The target is a DeoR family transcriptional regulator from Caldilineae, possibly a single domain of the full protein. Its binding site is made mostly of strands, with neighbouring loops and part of a helix, and offers a mix of hydrophobic side chains, charges and exposed backbone. All structures and outcomes here are computed by a structure prediction model, so real binding may differ.

Target sequence: MSVVERRRHILARLNREGQVSVAELSRELGVSRMTVHRDLRRLEEEGAVRRVRGGAVLQRAAAEEQEGCAMCGGRVRRRTVFLLQDEQGSLLRACCPHCGLMLLQGPGPFVSALAAEFLYGRMVNARSAAFLVDSQVTLCCTPSILCFETEADARRFQKGFGGKVMSLEAARQYLQHQMTLATP

Starting binder, a 63-residue minibinder: QSRRDIVDKLKEFKAYGKDYFSFLNDPNFDEMSDKELERLYKLFKEVLKYYGDDFEYLFRQFQ

This is the structural model for those sequences.
């Protein structure tokens, strides 16, 4: 795993959980604890994390300043953007609803969740939107998740491209179960 | 930035954005706390990064 891929993994884990441990990262990434300590030191020097005993915690302000997706580092585009805001006003940007829902599983509470709906690119409340999970349209992340303003719109799209129409909560639970099944 | 200035800008965004952003409810900005207004203002600023051309007229009205 490259330095860039390890860095992305560490930041994604921090954005999801708020903190990381050296021991867990060493195990997950298949690298020595020394390598993890070096990675965390570099991230701290850049202002992305604050190191603590045995690990690091997220500097939320630094994550907010990042231009890419807080989950995968990919480019964030109007057509698919997913936004989260916590009680303190800090913002997380995701490239798509897949990454947005992954971030939503992390430390909260999030007081706002907004998503671009796929047909027209309008910004909608993600909590009342419909999501098409695992359709044949794959843009950046897998499983592909697309946002639609209404269930009717999502079902029309589903008719042509497959997938499952879900609420925000159902899609969140679907991704959570996929993660559990993939991790022993 | 003063509370009044934030409220004025939010009212302009609500009025202009009514047909573009279905996440907008009919909020009473005058009854919101300073903390809630600051969060909402920051959220709208982030949204506008993706719709800047669509809102150019609105920004000119603020300037």
């Amino acid at each position: 795993m490259s330095v860039v891929e390890r860095r992305r993994h560490i930041l994604a884990r921090l954005n999801r959980e708020g903190q990381v441990s050296v021991a867990e990262l060493s195990r997950e990434l298949g690298v020595s604890r020394m390598t993890v300590h070096r990675d965390l030191r570099r991230l701290e020097e850049e202002g992305a994390v604050r190191r603590v005993r045995g690990g690091a915690v997220l500097q939320r302000a630094a994550a907010e300043e990042q231009e890419g997706c807080a989950m995968c580092g990919g480019r964030v585009r109007r057509r698919t953007v997913f936004l989260l805001q916590d009680e303190q006003g800090s913002l997380l940007r995701a490239c798509c609803p897949h990454c947005g829902l992954m971030l939503l599983q992390g430390p909260g509470p999030f007081v706002s969740a907004l998503a671009a709906e796929f047909l027209y690119g309008r910004m909608v409340n993600a909590r009342s939107a419909a999501f098409l999970v695992d359709s044949q349209v794959t843009l950046c992340c897998t499983p592909s998740i697309l946002c639609f303003e209404t269930e009717a719109d999502a079902r029309r799209f589903q008719k042509g491209f497959g997938g499952k129409v879900m609420s925000l909560e159902a899609a969140r639970q679907y991704l959570q179960h996929q993660m559990t099944l993939a991790t022993p | 930035q003063s509370r009044r200035d934030i409220v004025d800008k939010l009212k302009e965004f609500k009025a202009y954005g009514k047909d573009y952003f279905s996440f907008l409810n009919d909020p009473n900005f005058d009854e919101m706390s300073d903390k809630e207004l600051e969060r909402l203002y920051k959220l709208f600023k982030e949204v506008l990064k993706y719709y800047g051309d669509d809102f150019e007229y609105l920004f000119r009205q603020f300037q």

At the start, the binder's loop residues F21, S22 and F23 lie against the target strand around M123. The binder's second helix runs from R39, near target Q85 and E87, to D54, which pairs with target R78. Each round mutates the parent sequence, meaning the best design so far, and is judged against it.

What does Y20T+D54E do to the starting binder? The variant is predicted to bind more tightly. At the end of the binder's first helix, Y20 only grazes target R122 and M123, whereas T20 makes a backbone-to-backbone hydrogen bond with M123. Binder F23 gains such a bond too, although F21 stops packing on M123. The longer E54 keeps the salt bridge to target R78. A smaller residue at 20 may let the backbones pair more closely, but the two mutations are not tested apart. Both enter the parent sequence.

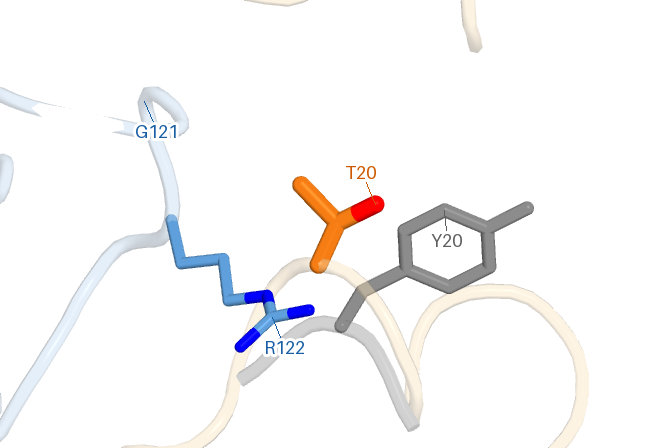
Y20T beside target G121 and R122, with the old side chain in gray, the new one in orange and target residues in blue. Dashes in these pictures mark polar contacts in a single prediction; some don't hold up in repeat predictions, and the text doesn't count them.

How does the binder respond to I6L+K9R in its first helix? Predicted affinity falls sharply, and the parent sequence stays. Neither position has a steady contact with the target before or after, so the contacts do not explain the loss.

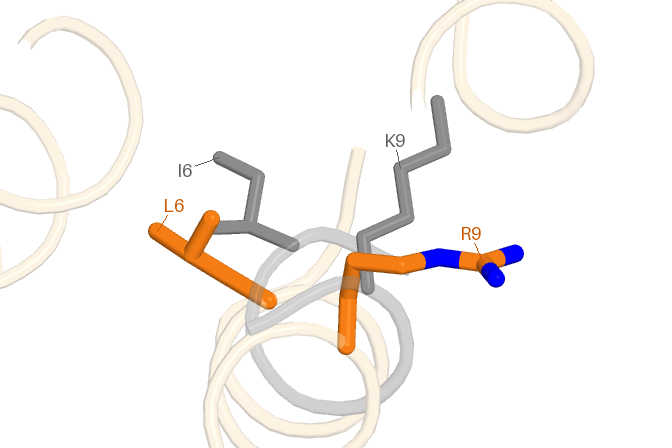
I6L+K9R, with no target residue near enough to be drawn.

What happens with T20S+K42F? This design is predicted to bind much more weakly. In the binder's second helix, K42 forms a salt bridge with target E64 and packs on L91, while the uncharged F42 only brushes the site. S20 keeps its backbone bond to target M123, but the binder shifts, and its S22 and F23 lose their hydrogen bonds to the target. The missing charge could contribute, as could the smaller residue at 20.

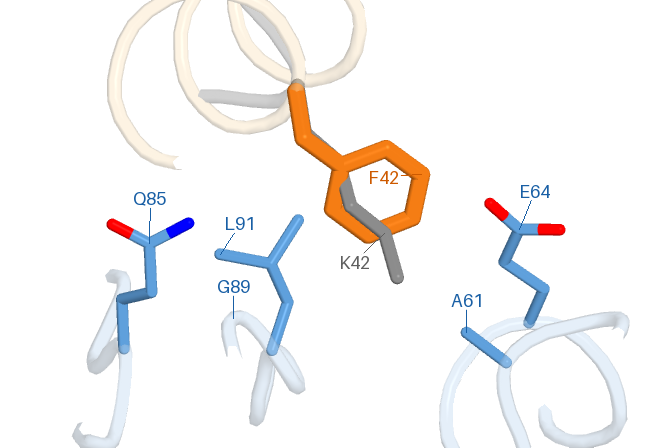
K42F near target E64, Q85, G89 and L91, with the old binder laid onto the new pose.

Where does F21L+Y51E lead? The variant is far less likely to bind, by the model. Binder F21 has little contact to lose, and L21 has no steady contact. Y51, in the second helix, packs on target R78 and M123 and hydrogen-bonds to the backbone of G121, whereas E51 hardly reaches R78 or M123. Binder T20 and S22 also lose their hydrogen bonds to the target. An acid near an arginine may look attractive, but this spot seems to call for a ring.

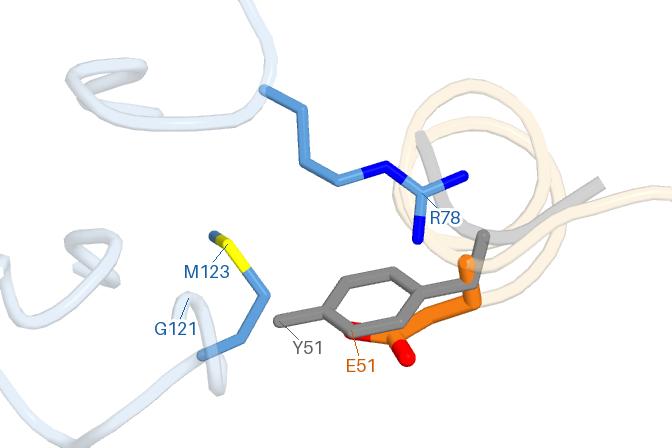
Y51E near target R78, G121 and M123, with the old binder laid onto the new pose.

What comes of S22T+S33T, both in binder loops? Predicted affinity rises greatly. T22 keeps the serine's backbone bond to target M123 and its hydrogen bond to E149, and now also packs on E149. Threonine retains the hydroxyl, adds a methyl and favors an extended backbone, all plausible advantages beside a strand. Position 33 has no steady target contact either way, so T22 is the likelier cause, though it is not isolated. Both mutations join the parent sequence.

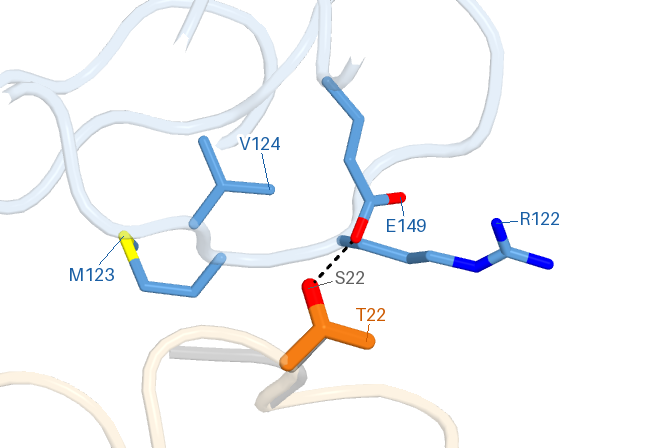
S22T with target R122, M123, V124 and E149.

How does K49A+E54K fare in the second helix? It is predicted to bind far worse, so the parent sequence is unchanged. A49 removes a positive charge close to target R93, which might be expected to help. K54, however, gives up the salt bridge with target R78 and finds no steady partner. The binder shifts, and its K42 salt bridge and T22 packing disappear. Reversing the charge opposite R78 is a plausible cause.

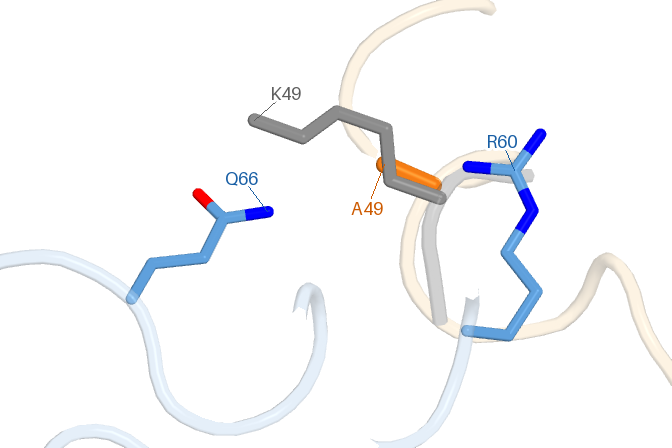
K49A near target R60 and Q66, with the old binder laid onto the new pose.

What is the effect of two tyrosines, R39Y+K42Y? The design underperforms badly in silico. Y39 keeps the arginine's hydrogen bonds to target Q85 and E87 and packs more widely. Y42 loses the salt bridge to target E64 and the bond to the G89 backbone, and binder T22 no longer packs on E149. As with phenylalanine, a ring at 42 appears to be a poor substitute for a flexible, charged side chain.

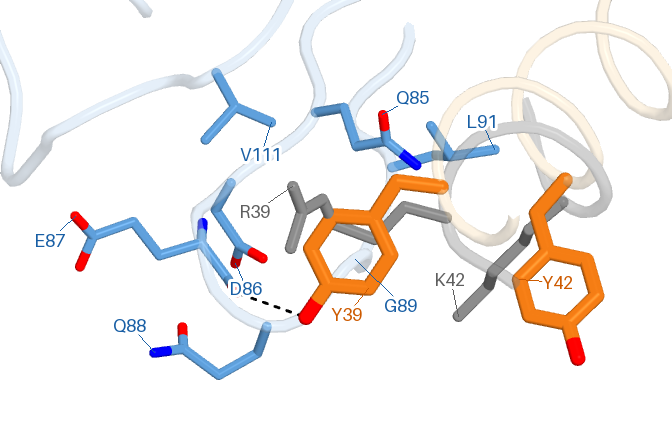
R39Y+K42Y among target Q85, E87, Q88, G89 and L91.

And if the mutations conserve charge, as in D19E+K42R? Predicted affinity is about the same, and the parent sequence is kept. R42 preserves the salt bridge to target E64 and the bond to G89, though not the packing on L91. In the binder's first helix, E19 loses the hydrogen bond that the D19 backbone makes to target R122. Arginine can apparently do the lysine's main job here.

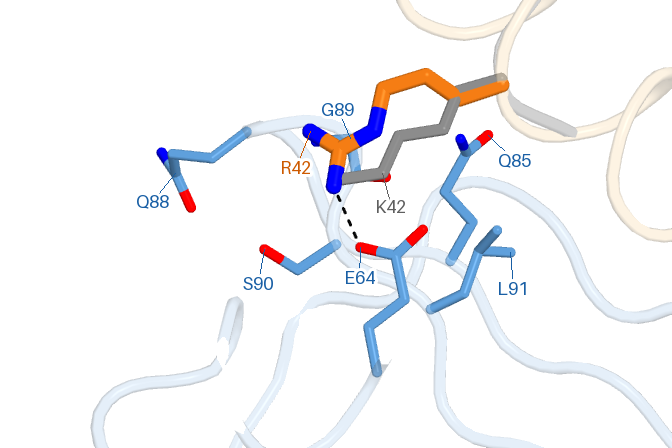
K42R with target E64, Q88, G89 and L91.

What follows from K42T+V47Y? The variant is much less likely to bind, by the model, which cannot place it on the target with confidence. In the parent sequence, binder K42 reaches target E64 and binder V47 packs on M123. Threonine is short and uncharged, and tyrosine may crowd the space a valine fills, but without a reliable structure both ideas remain guesses.

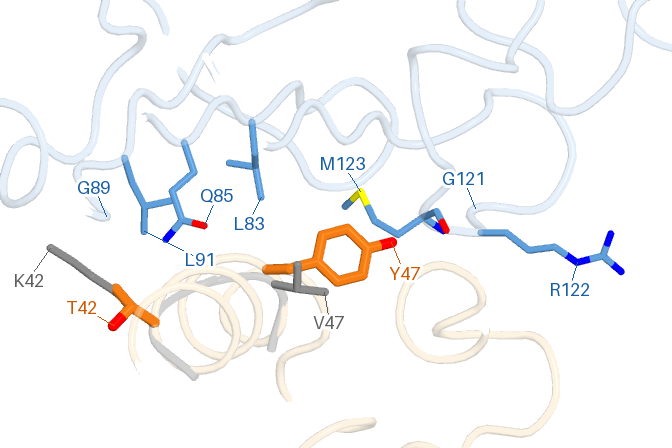
K42T+V47Y laid onto the earlier design's pose, near target L83, G89, L91 and M123.

How does the second helix take K42M+E46D? Predicted affinity drops steeply. M42 still packs on target G89 but can form neither the salt bridge nor the lysine's hydrogen bond. Binder E46 packs on target L83 and L91 and pairs with R93, while the shorter D46 keeps only L91. Salt bridges need reach as well as charge, and either loss could account for the result.

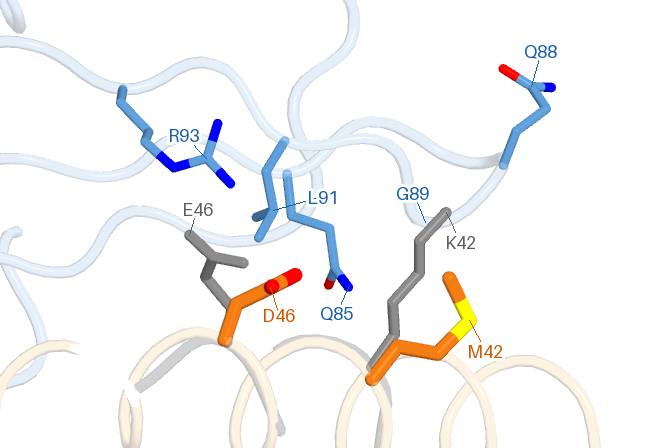
K42M+E46D near target G89, L91 and R93, with the old binder laid onto the new pose.

What about K42R+Y51F? This variant is predicted to bind far more weakly. F51 still packs on target R78 and M123, but without a hydroxyl it loses the hydrogen bonds to the G121 and M123 backbone. R42 bonds to target G89 but misses E64 this time. Binder T22 also lets go of E149, and E54 of R78. Because K42R is tolerated alongside D19E, suspicion falls mainly on Y51F.

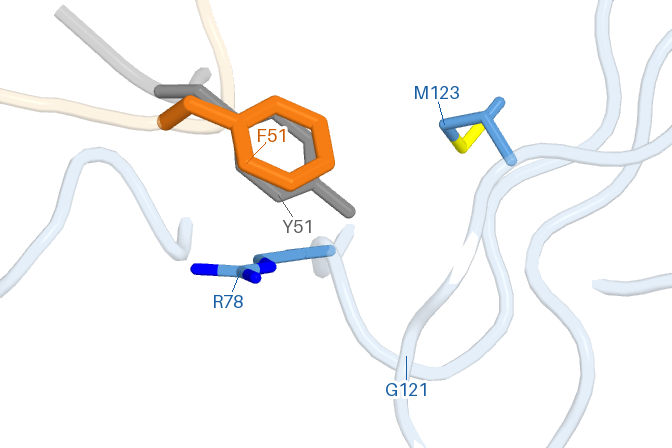
Y51F near target R78, G121 and M123, with the old binder laid onto the new pose.

What happens when F23L+Y50I swaps rings for branched side chains? The design is predicted to bind much worse. Binder F23 spans target L114, M123, V124 and N125, whereas L23 reaches only L114 and M123. Binder T20, T22 and L23 all lose their backbone bonds to M123. I50 keeps target R78 and V81 but trades V76 for L83. Hydrophobicity alone seems insufficient, and the ring at 23 may help hold the loop against the strand.

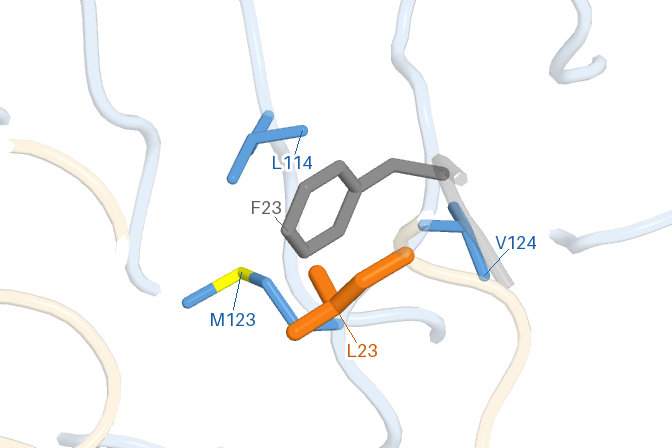
F23L with target L114, M123 and V124, the old binder laid onto the new pose.

How does Y50R+Y51G turn out? It is far less likely to bind, by the model, and no reliable binding position emerges. The binder's two tyrosines cover target V76, R78, V81, G121 and M123. Arginine would bring a like charge toward R78, while glycine removes a side chain and tends to destabilize helices, so either could be responsible.

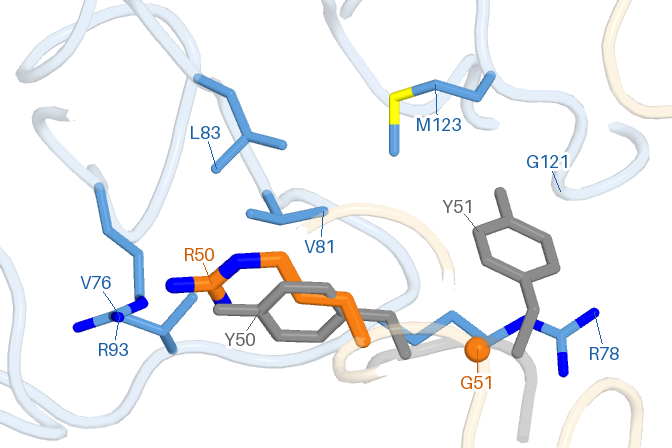
Y50R+Y51G laid onto the earlier design's pose, near target V76, R78, V81, G121 and M123.

What does A15E+Y51F do? The variant falls well short of the parent sequence in silico. Position 15, in the binder's first helix, has no steady target contact with either residue. F51 again packs on target R78 and M123 while losing the hydrogen bonds to the target backbone, and binder T22 stops packing on E149. Two large predicted losses with different partner mutations strengthen the inference that the Y51 hydroxyl matters.

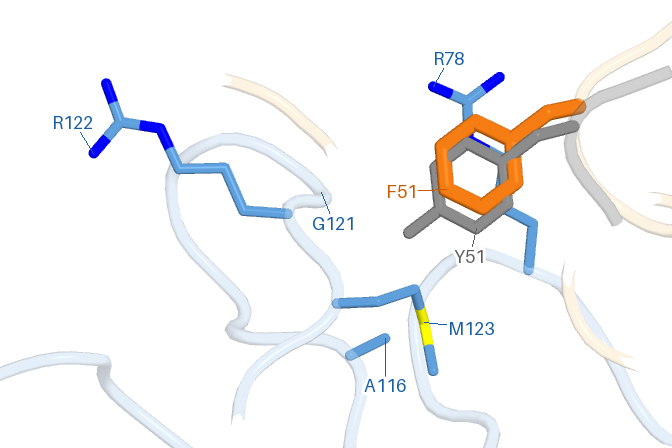
Y51F with target R78, G121, R122 and M123.

Where does D19E+R39M leave the binder? It is predicted to bind about as well as the parent sequence, which stays in place. E19 again makes only slight contact with target R122. M39 loses the hydrogen bond to the target E87 backbone but keeps its own backbone bond to Q85, and packs on Q85, E87 and G89. A positive charge therefore seems dispensable at 39.

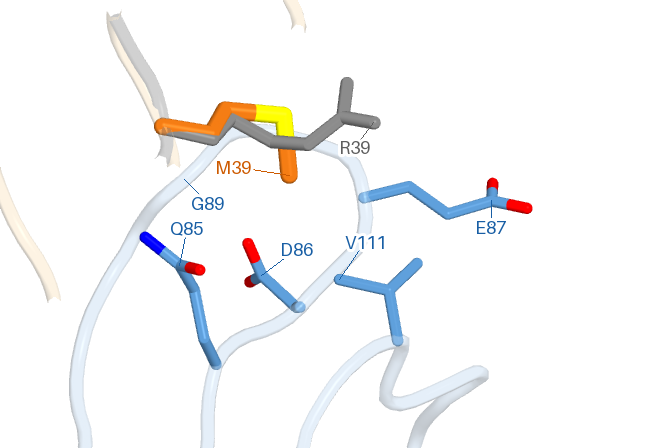
R39M near target Q85, E87, G89 and V111, with the old binder laid onto the new pose.

What is the result of F23Y+K49N? Predicted affinity falls by a wide margin. Y23 keeps the phenylalanine's packing and its backbone bond to target M123, and N49 removes the like charge near target R93. The contacts at these positions do not explain the outcome. Elsewhere, binder K42 loses its salt bridge to target E64, as it does in the variant carrying K49A, so K49 may have an indirect role.

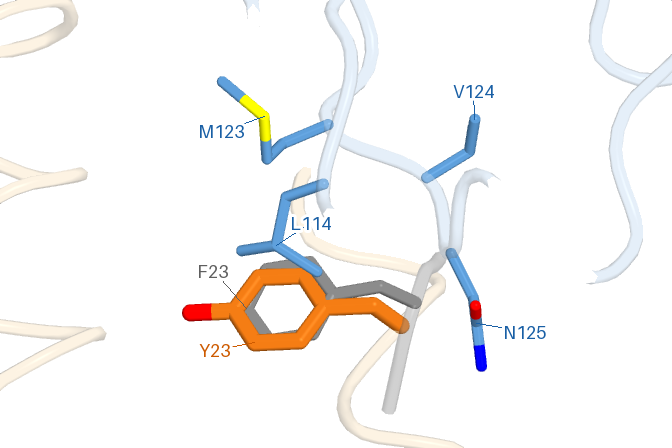
F23Y against target L114, M123, V124 and N125.

How do the smaller side chains of T20S+L43V perform? The design is predicted to bind much more weakly. In the second helix, L43 packs on target L114, but V43 touches Q85 instead, giving up a hydrophobic partner. S20 keeps its backbone bond to target M123, yet binder F23 loses its own, as in the earlier T20S variant, and T22 loses its packing on E149. Either mutation could be loosening the fit.

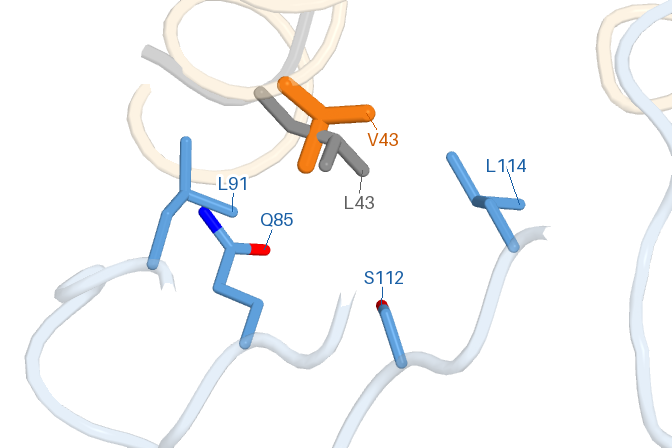
L43V among target Q85, L91, S112 and L114.

What does T20N+K42R bring? It underperforms the parent sequence heavily in silico. N20 retains the backbone bond to target M123, but binder F23 loses its bond there and Y51 no longer packs on G121. R42 bonds to the backbone of target Q88 and leaves E64 unpaired. Threonine may position the loop better than serine or asparagine, although arginine's inconsistent hold on E64 could also contribute.

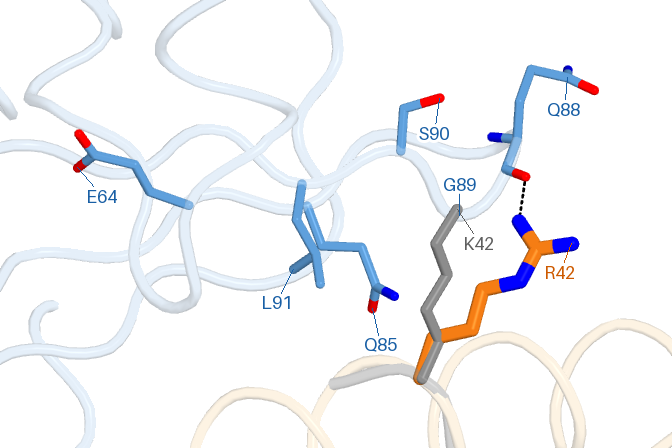
K42R near target E64, Q88, G89 and L91.

The best design overall carries Y20T+S22T+S33T+D54E. It is predicted to bind far more tightly than the starting binder, and the model is confident in its interface.

Final sequence: QSRRDIVDKLKEFKAYGKDTFTFLNDPNFDEMTDKELERLYKLFKEVLKYYGDEFEYLFRQFQ

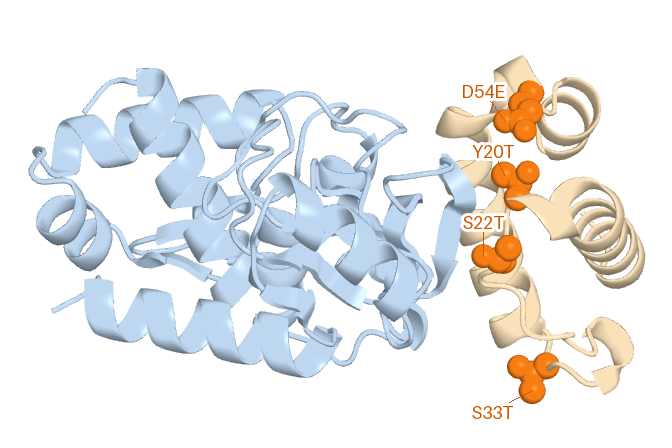
The final complex, with the target in pale blue, the binder in pale orange and side chains that differ from the start as orange spheres.

For this target, the predictions favor a binder that pairs its backbone with target M123 through positions 20, 22 and 23. Threonine suits 20 and 22, with T22 also engaging target E149, and phenylalanine at 23 covers the surface around target L114 and V124. Along the second helix, they favor L43 on target L114, a compact V47 on M123, Y50 over V76, R78 and V81, and Y51 with its hydroxyl available to the target backbone. Long charged side chains complete the interface: binder K42 pairs with target E64, E46 with R93 and E54 with R78. Positions 19 and 39 appear more forgiving, accepting glutamate and methionine.

The predictions argue against an uncharged residue at 42, a shorter side chain at 43 or 46, a positive charge at 54, and replacing F23, Y50 or Y51. They also give no support for removing K49, despite its closeness to target R93, or for assuming that positions away from the interface are free to change. Since every mutation comes paired with another, these preferences are inferences, firmest where the same pattern recurs, as at 42 and 51.